Editing a minibinder against 5-oxoprolinase subunit PxpA

The target, 5-oxoprolinase subunit PxpA: MAAIDINCDMGESFGNWQMGNDEAVMPYITSANIAGGYHAGDPHIMRETVELAAEHDVGIGVHPGLPDKMGFGRRKIDASPEEVRDYVVYQLGALTAFARRHGATVQHVKPHGAMYSMLSESPEHARAVMEGMLEVDDDLIYLATDMNIYEVAQDVDGLRAVFEGYVDLDYRADRSLIVEQTLEDRDPELVADRFVSIATEGVVEAANGEEISIPADSICIHGDNPNAVAVLEAIHDRVEKHEIDLVSLPEIV

The starting binder: RIEELKELLKKFMKERTKESFEEFMKVLKEAGYDEAAEFAEEMYEQGEYRAIAHYVIFSMEMEINI

Predicted structure:
């Protein structure tokens, strides 16, 4: 039986604005990447999202971003390795406080947006963040979105890391993702078939028809897509049919 | 005009179609939010729809918040 995690970005609402559909998505996933309040979310939303995840026995992780809420954390901001480390530690600490209210722990870190890009392009910044998270809790798992960051994590003593794949975006043959501007190419059945292929064989068909290796421990689903629930329902039908074991990150590493 | 922009933004975020984006962008530009429109075009090309929503929301709220 193949074991795999499903992760989703969560807690991205703020003020009177609802972003995504956390309540509808939470029953279908095994790990939640909860926004830390810098790029999205706010303290109240963070607390509510932790409560929702705990109610569904979903693994709780922080989704830290740069302090750029106006740009959703997509704008490049200069920060030293120490500064970005402290950004992550701050957001992680806030989430940990809310998790403890429910007898839960934070299991993982998945950086967002321009923070992710900064870490992907700079091993120095990546190492600072990874060492910083371990200083908070040495059981934390780093959820790596590309091989550059995954390889840096392998060199950080005591750090557990997992590798993430995608099914609701197409891959190029070089394993880069193709960004879609519409939902017309997001057939739930096609996405679910990709999920099975990655979960059971670690492969997917790239856009050019080539089979490529995606040895993912976790699959990201974009919960804010209008058809996300239909996609997740199709995935769960496949999980049952193919005897795939959906587990959270601590059970995989 | 703010109310129309809010409704068009909500429509775009729900539908995620090129047509709903273009309808929203027409009104956004007509309302004078040139910086937000430039950011939205860039983010749309990258598929980063939530960033569009954030920038537009903050642009509208900063203008209203006196």

Every structure here was computed, and every verdict on binding came from a prediction about the interface, with nothing measured.

1. We began with three edits to the starting binder: R to K at position 16, A to G at 53 and Y to V at 55. The variant ranked far lower. In the parent, loop residue R16 made a salt bridge and a backbone hydrogen bond with target D224, while Y55, on helix 4, lay against target M70. A53 had no steady contact. The variant could not be placed reliably on the target, and no single edit could be blamed.

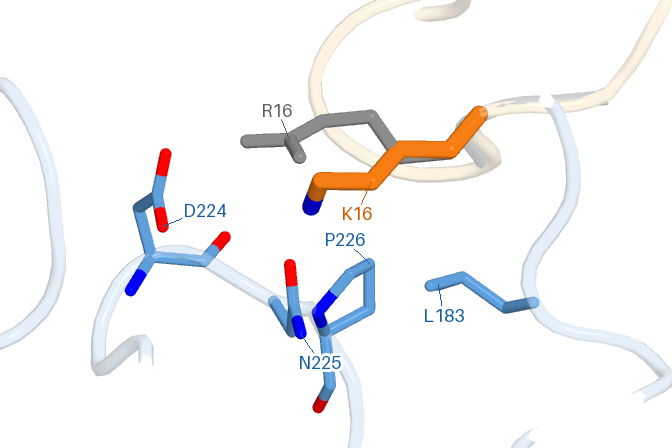
R to K at binder position 16, overlaid on the parent's pose near target L183, D224, N225 and P226, with the old side chain gray, the new one orange and target residues blue. In every panel, a dashed line is a polar contact in that particular model; the text follows the consensus of the predictions, so the two can differ.

2. R to M at position 50 and F to H at 58, both on helix 4, left the ranking about level. Methionine gave up arginine's salt bridges to target E12 and D224 but still packed against target M19, F72 and D224. H58 met the same target residues as phenylalanine had: F14, K69 and M70. We kept the parent.

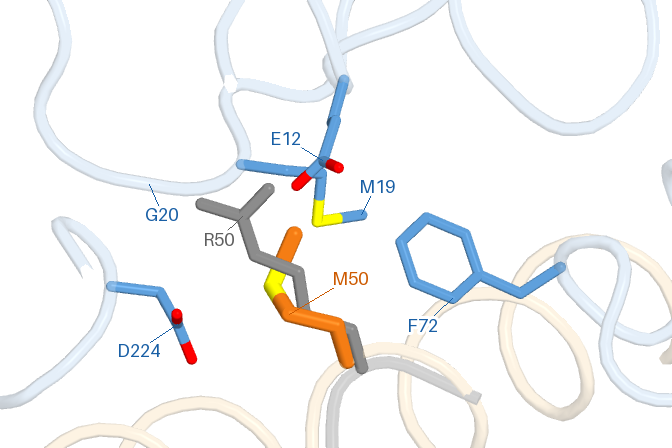
R to M at binder position 50, with target E12, M19, F72 and D224.

3. This variant combined K to R at position 6, E to D at 15 and F to Y at 58. The modelled interaction hardly changed. On helix 1, position 6 traded packing on target W17 for a hydrogen bond to the backbone of target N16, and position 15 still only grazed target L183. Y58 kept phenylalanine's partners, suggesting that this spot accepted several kinds of ring. The parent stayed.

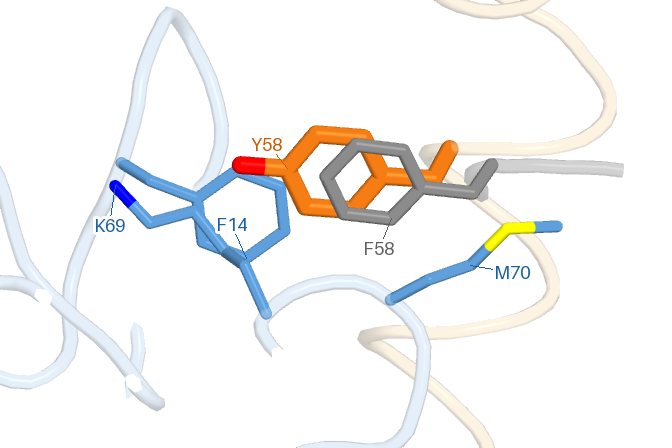
F to Y at binder position 58, with target F14, K69 and M70.

4. Next came R to M at position 50 alone. It performed much like the parent in silico and was not kept. Again the salt bridges went and the packing on target M19, F72 and D224 remained. Arginine's long, greasy stem may have mattered more than its charge, and methionine could imitate that stem.

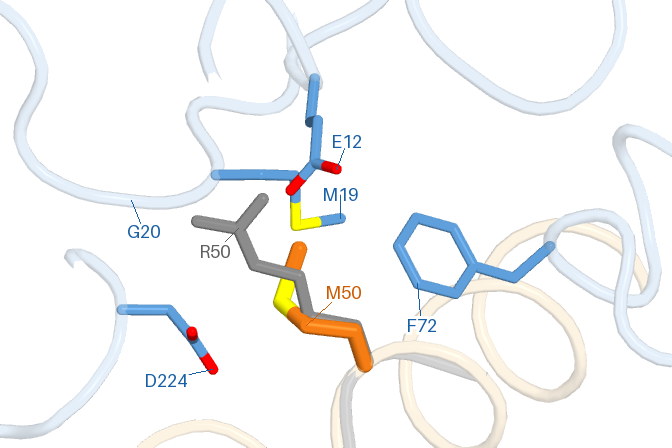
R to M at binder position 50 as a single edit, with target E12, M19, F72 and D224.

5. R to V at position 16, with A to K at 53, made the binder less likely to bind, by the model. No dependable pose emerged. Valine could not form arginine's salt bridge to target D224, and lysine put a long, charged chain where helix 4 had carried only a methyl group. Either might have been responsible.

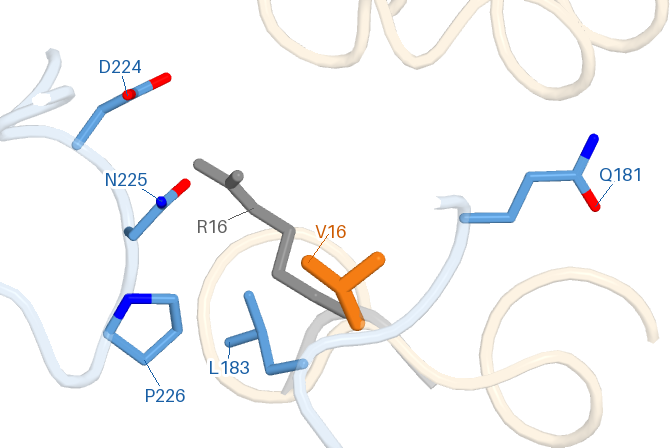
R to V at binder position 16, overlaid on the parent's pose near target Q181, L183, D224, N225 and P226.

6. With E to M at position 48 and Y to H at 49, predicted binding held steady. Position 48, in the loop before helix 4, lost its salt bridge to target R74 but still rested against it. Position 49 went from brushing target E180 to brushing target L183. That salt bridge appeared dispensable here, and the parent remained.

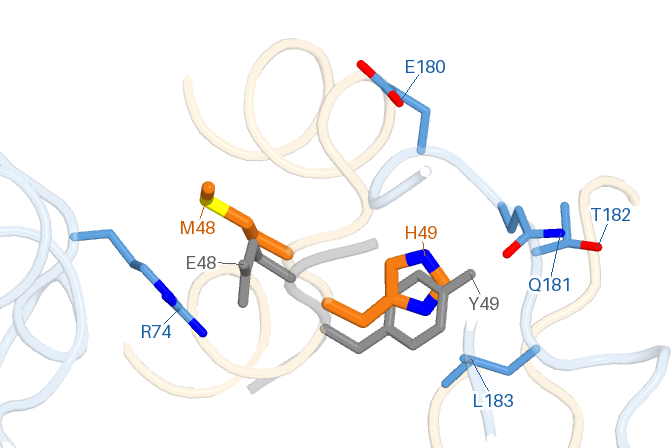
E to M at binder position 48 and Y to H at 49, with target R74, E180 and L183.

7. A single edit on helix 4, H to Y at position 54, was predicted to strengthen binding. Histidine had packed on target F14, A40 and F72 and hydrogen-bonded to the backbone of target K69. Tyrosine kept that packing, extended it to target M19 and K69, and hydrogen-bonded instead to the backbones of target E12 and G41. The longer side chain probably filled the pocket better while bringing a hydroxyl within reach of those backbones. This variant became the parent.

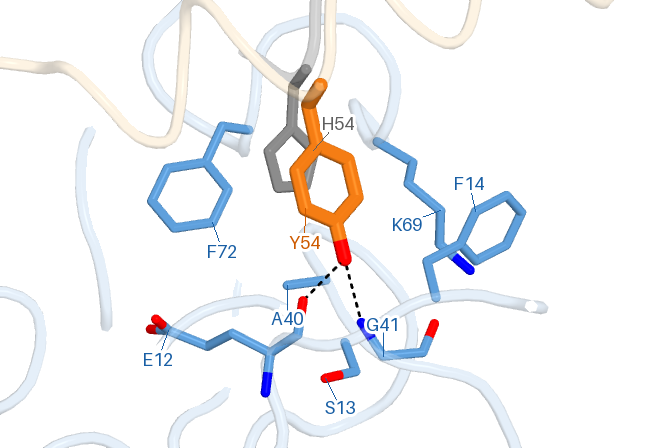
H to Y at binder position 54, with target E12, F14, A40, G41, K69 and F72.

8. We then saw K to E at position 10, F to H at 39 and A to I at 51. The modelled interaction got much weaker. E10 exchanged packing on target W17 for a hydrogen bond to the backbone of target Q18. On helix 3, H39 lost phenylalanine's hold on target G71 and R75. I51 pressed on target G71 and R74, where alanine had touched target F72, and binder M43 and E48 stopped packing on R74. Extra bulk may have pushed these surfaces apart, though the edits could not be separated.

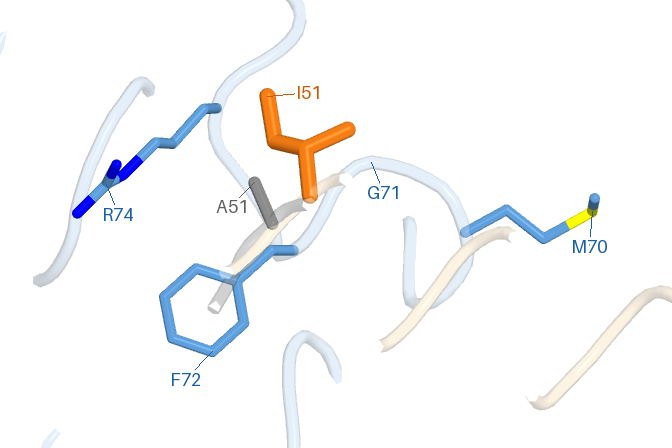
A to I at binder position 51, with target M70, G71, F72 and R74.

9. E to L at position 48, R to F at 50 and I to V at 57 underperformed by a wide margin in silico. The parent's residues had engaged target R74, the patch around target E12 and D224, and target W17, respectively. The variant had no trustworthy pose. Since methionine had been tolerated at both 48 and 50, lost charge seemed an incomplete explanation. A rigid ring at 50 or a shorter chain at 57 may have fitted poorly.

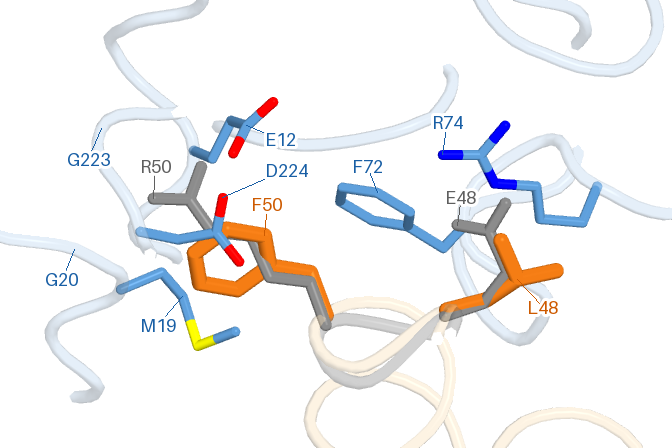
R to F at binder position 50 and E to L at 48, overlaid on the parent's pose near target E12, M19, F72, R74 and D224.

10. The edits here were E to K at position 45, E to D at 48 and R to M at 50. Together they ranked higher. K45, on helix 3, came just within reach of target E180, and D48 preserved the salt bridge to target R74. M50 packed on target E12, M19, F72 and D224 without arginine's salt bridges. Methionine alone had been neutral in an earlier parent, and these contacts did not reveal the source of the gain. All three edits were carried forward.

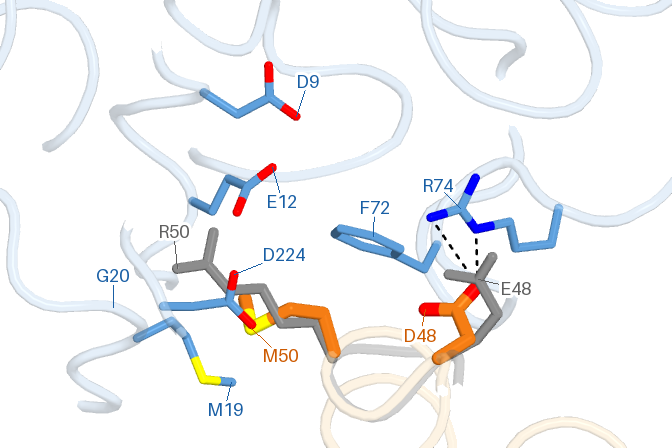
R to M at binder position 50 and E to D at 48, with target E12, M19, F72, R74 and D224.

11. E to D at position 63 made no real difference to the ranking. Neither acid, near the end of helix 4, held a steady contact with the target, so shortening the chain presumably disturbed little. The edit was dropped.

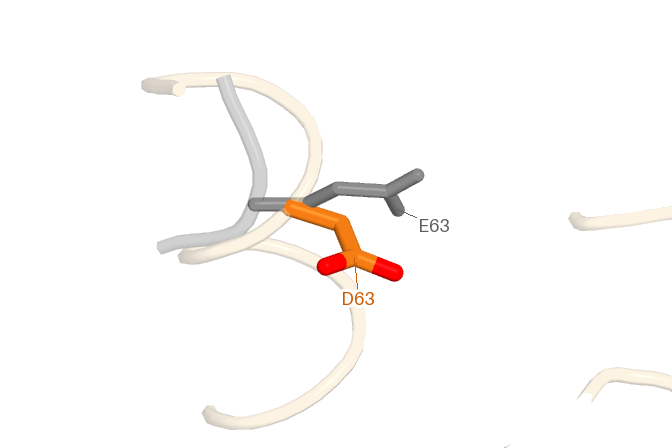
E to D at binder position 63, with no target residue close enough to be drawn.

12. K to G at position 10, R to L at 16 and Y to Q at 55 were predicted to weaken binding. Glycine lost a faint touch on target W17. Leucine packed on target L183 and P226 but forfeited both of arginine's bonds to target D224. Q55 kept the packing and the backbone-to-backbone hydrogen bond with target M70. The loss at D224 was a plausible cause, although glycine could also have loosened helix 1.

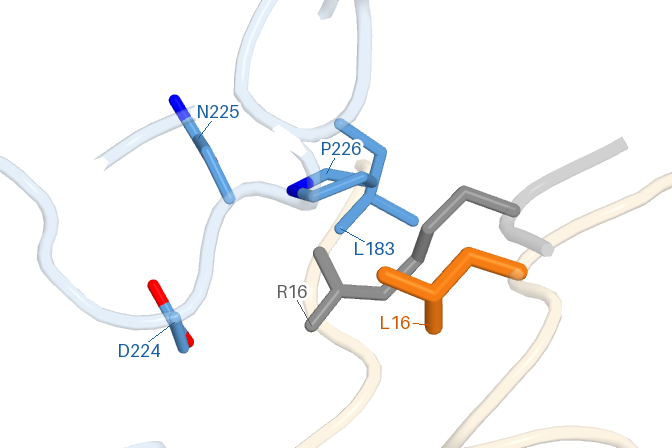
R to L at binder position 16, with target L183, D224, N225 and P226.

13. Y to H at position 54 restored the original residue, and the variant ranked lower. Histidine still packed on target F14, A40 and F72, but lost target M19 and K69 and the hydrogen bonds to the backbones of target E12 and G41. Tyrosine had now prevailed in two backgrounds, and it stayed.

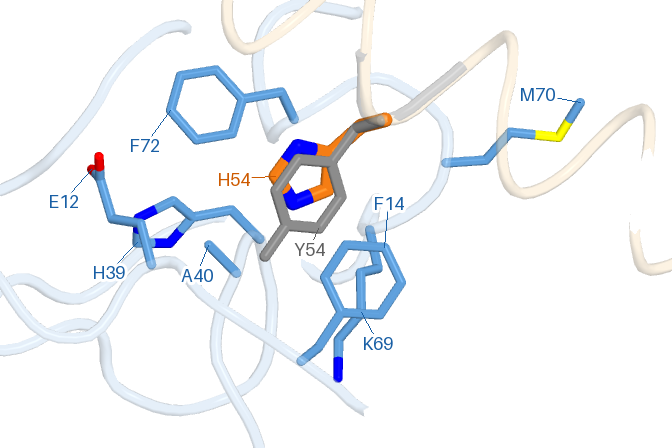
Y to H at binder position 54, with target E12, F14, A40, K69 and F72.

14. F to L at position 12 and I to Y at 57 outperformed the parent in silico. Position 12, on helix 1, had no steady target contact in either form. Y57 lay on target W17 and M19 as isoleucine had, but offered a broad aromatic face. Binder Y54 gained a hydrogen bond to the backbone of target S13, and binder F58 reached W17 while binder K6 left it. Better packing around that tryptophan was a likely reason, though neither edit was tested alone. Both passed into the new parent.

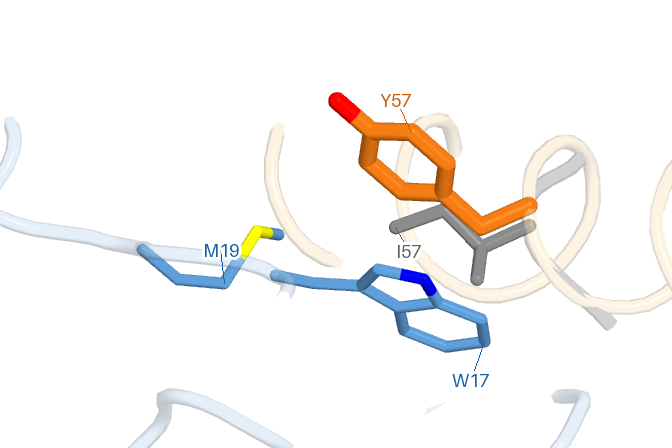
I to Y at binder position 57, with target W17 and M19.

15. After E to D at position 35, Y to F at 44 and E to R at 61, the modelled interaction got weaker. Position 35 stayed clear of the target. F44, on helix 3, packed on target Q181 and L183, where tyrosine had only skimmed Q181. On helix 4, R61 lost glutamate's packing on target W17. That loss may have outweighed the new packing, and we kept the parent.

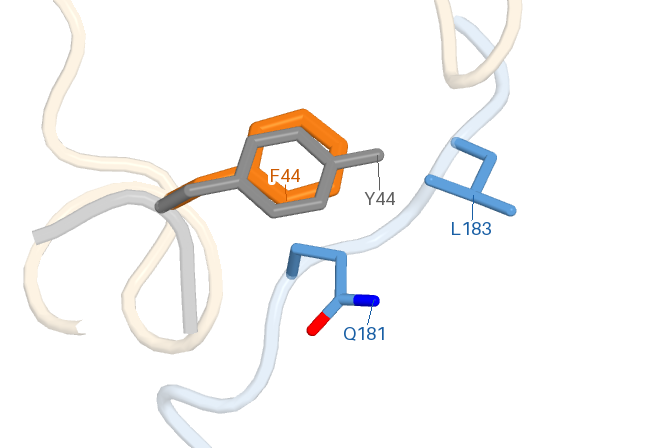
Y to F at binder position 44, with target Q181 and L183.

16. A to Q at position 51, on its own, left the binder far less likely to bind, by the model. Alanine had sat against target F72. Glutamine also reached target G71 and R74, but binder F39 lost target G71 and R75, and binder M43 lost R74. As with isoleucine earlier, a larger residue seemed to act as a wedge, lifting helix 3 off this target loop.

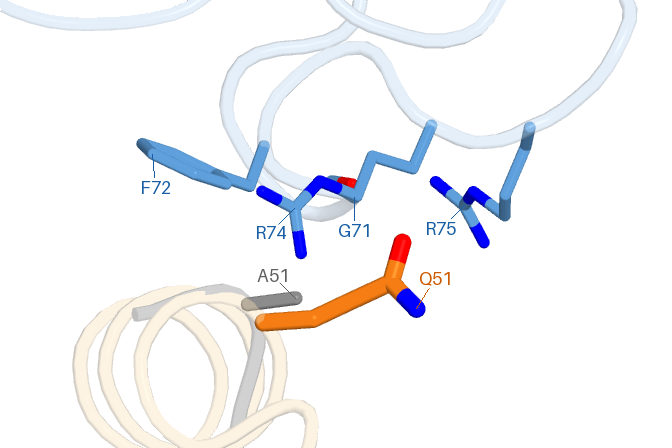
A to Q at binder position 51, with target G71, F72, R74 and R75.

17. A to V at position 53 ranked much lower. Alanine had packed on target M19, and valine added target W17. But binder F58 and E61 lost their packing on W17, and binder Y54 lost its hydrogen bond to target S13. New contacts from binder K6 to W17 and binder M62 to target M70 did not compensate. The branched side chain probably crowded a close fit, and valine also suits a helix less well than alanine.

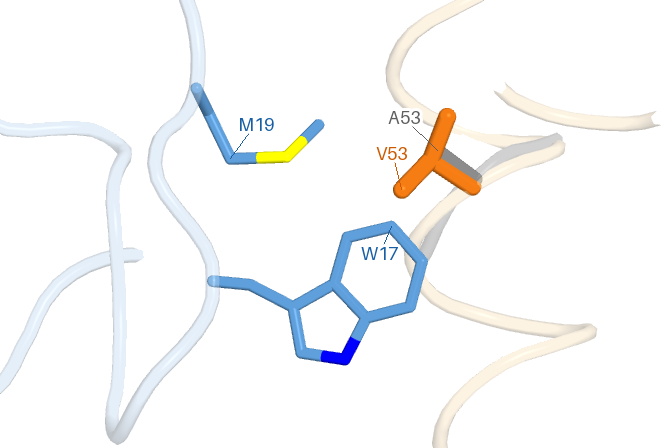
A to V at binder position 53, with target W17 and M19.

18. M to I at position 25, paired with E to R at 61, underperformed in silico. Position 25, on helix 2, made no steady target contact, and this time R61 still packed on target W17. The contacts did not explain the drop. Both variants carrying R61 had fallen, which cast suspicion on the charge reversal without isolating it.

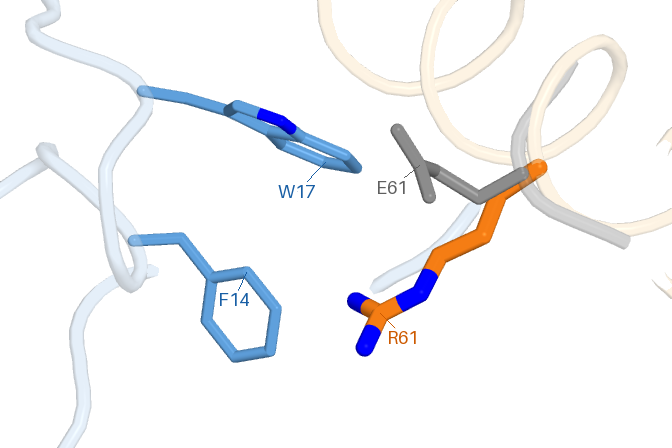
E to R at binder position 61, with target F14 and W17.

The best design was variant 14, which ranked far higher than the start and had a confidently predicted interface. It carried F to L at position 12, E to K at 45, E to D at 48, R to M at 50, H to Y at 54 and I to Y at 57.

Its sequence: RIEELKELLKKLMKERTKESFEEFMKVLKEAGYDEAAEFAEEMYKQGDYMAIAYYVYFSMEMEINI

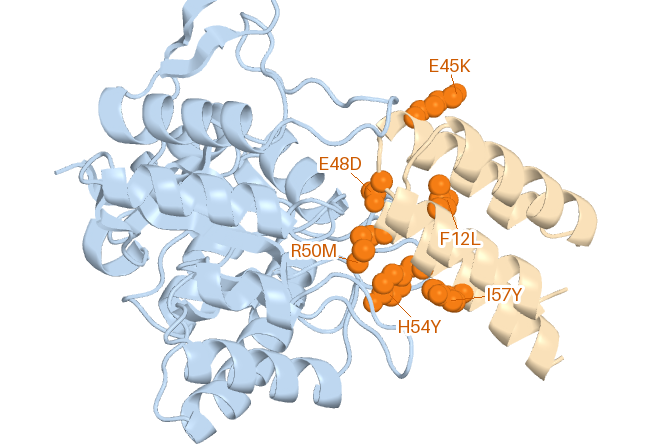
The whole final complex, with the target pale blue, the binder pale orange and the side chains that differ from the start as orange spheres.

So what did this target want? The predictions favored helix 4 lying closely against the target's loops. The clearest preference was tyrosine at binder position 54, packing among target F14, W17, M19, A40, K69 and F72 and hydrogen-bonding to the backbones of target E12, S13 and G41. Around it, the best design had aromatic rings at 57 and 58, against target W17, and at 55, against target M70. Position 50 accepted a long, flexible chain, charged or not.

At the edges, the predictions favored arginine at binder position 16, paired with target D224, and glutamate at 61, beside target W17, although both were only ever changed alongside other residues. Binder F39, M43 and D48 held the target loop bearing G71, R74 and R75, where the salt bridge from position 48 seemed optional.

Above all, the predictions argued against enlarging the binder's alanines at 51 and 53. Bigger side chains there touched more of the target themselves, but cost their neighbors contacts and sharply weakened the modelled interaction.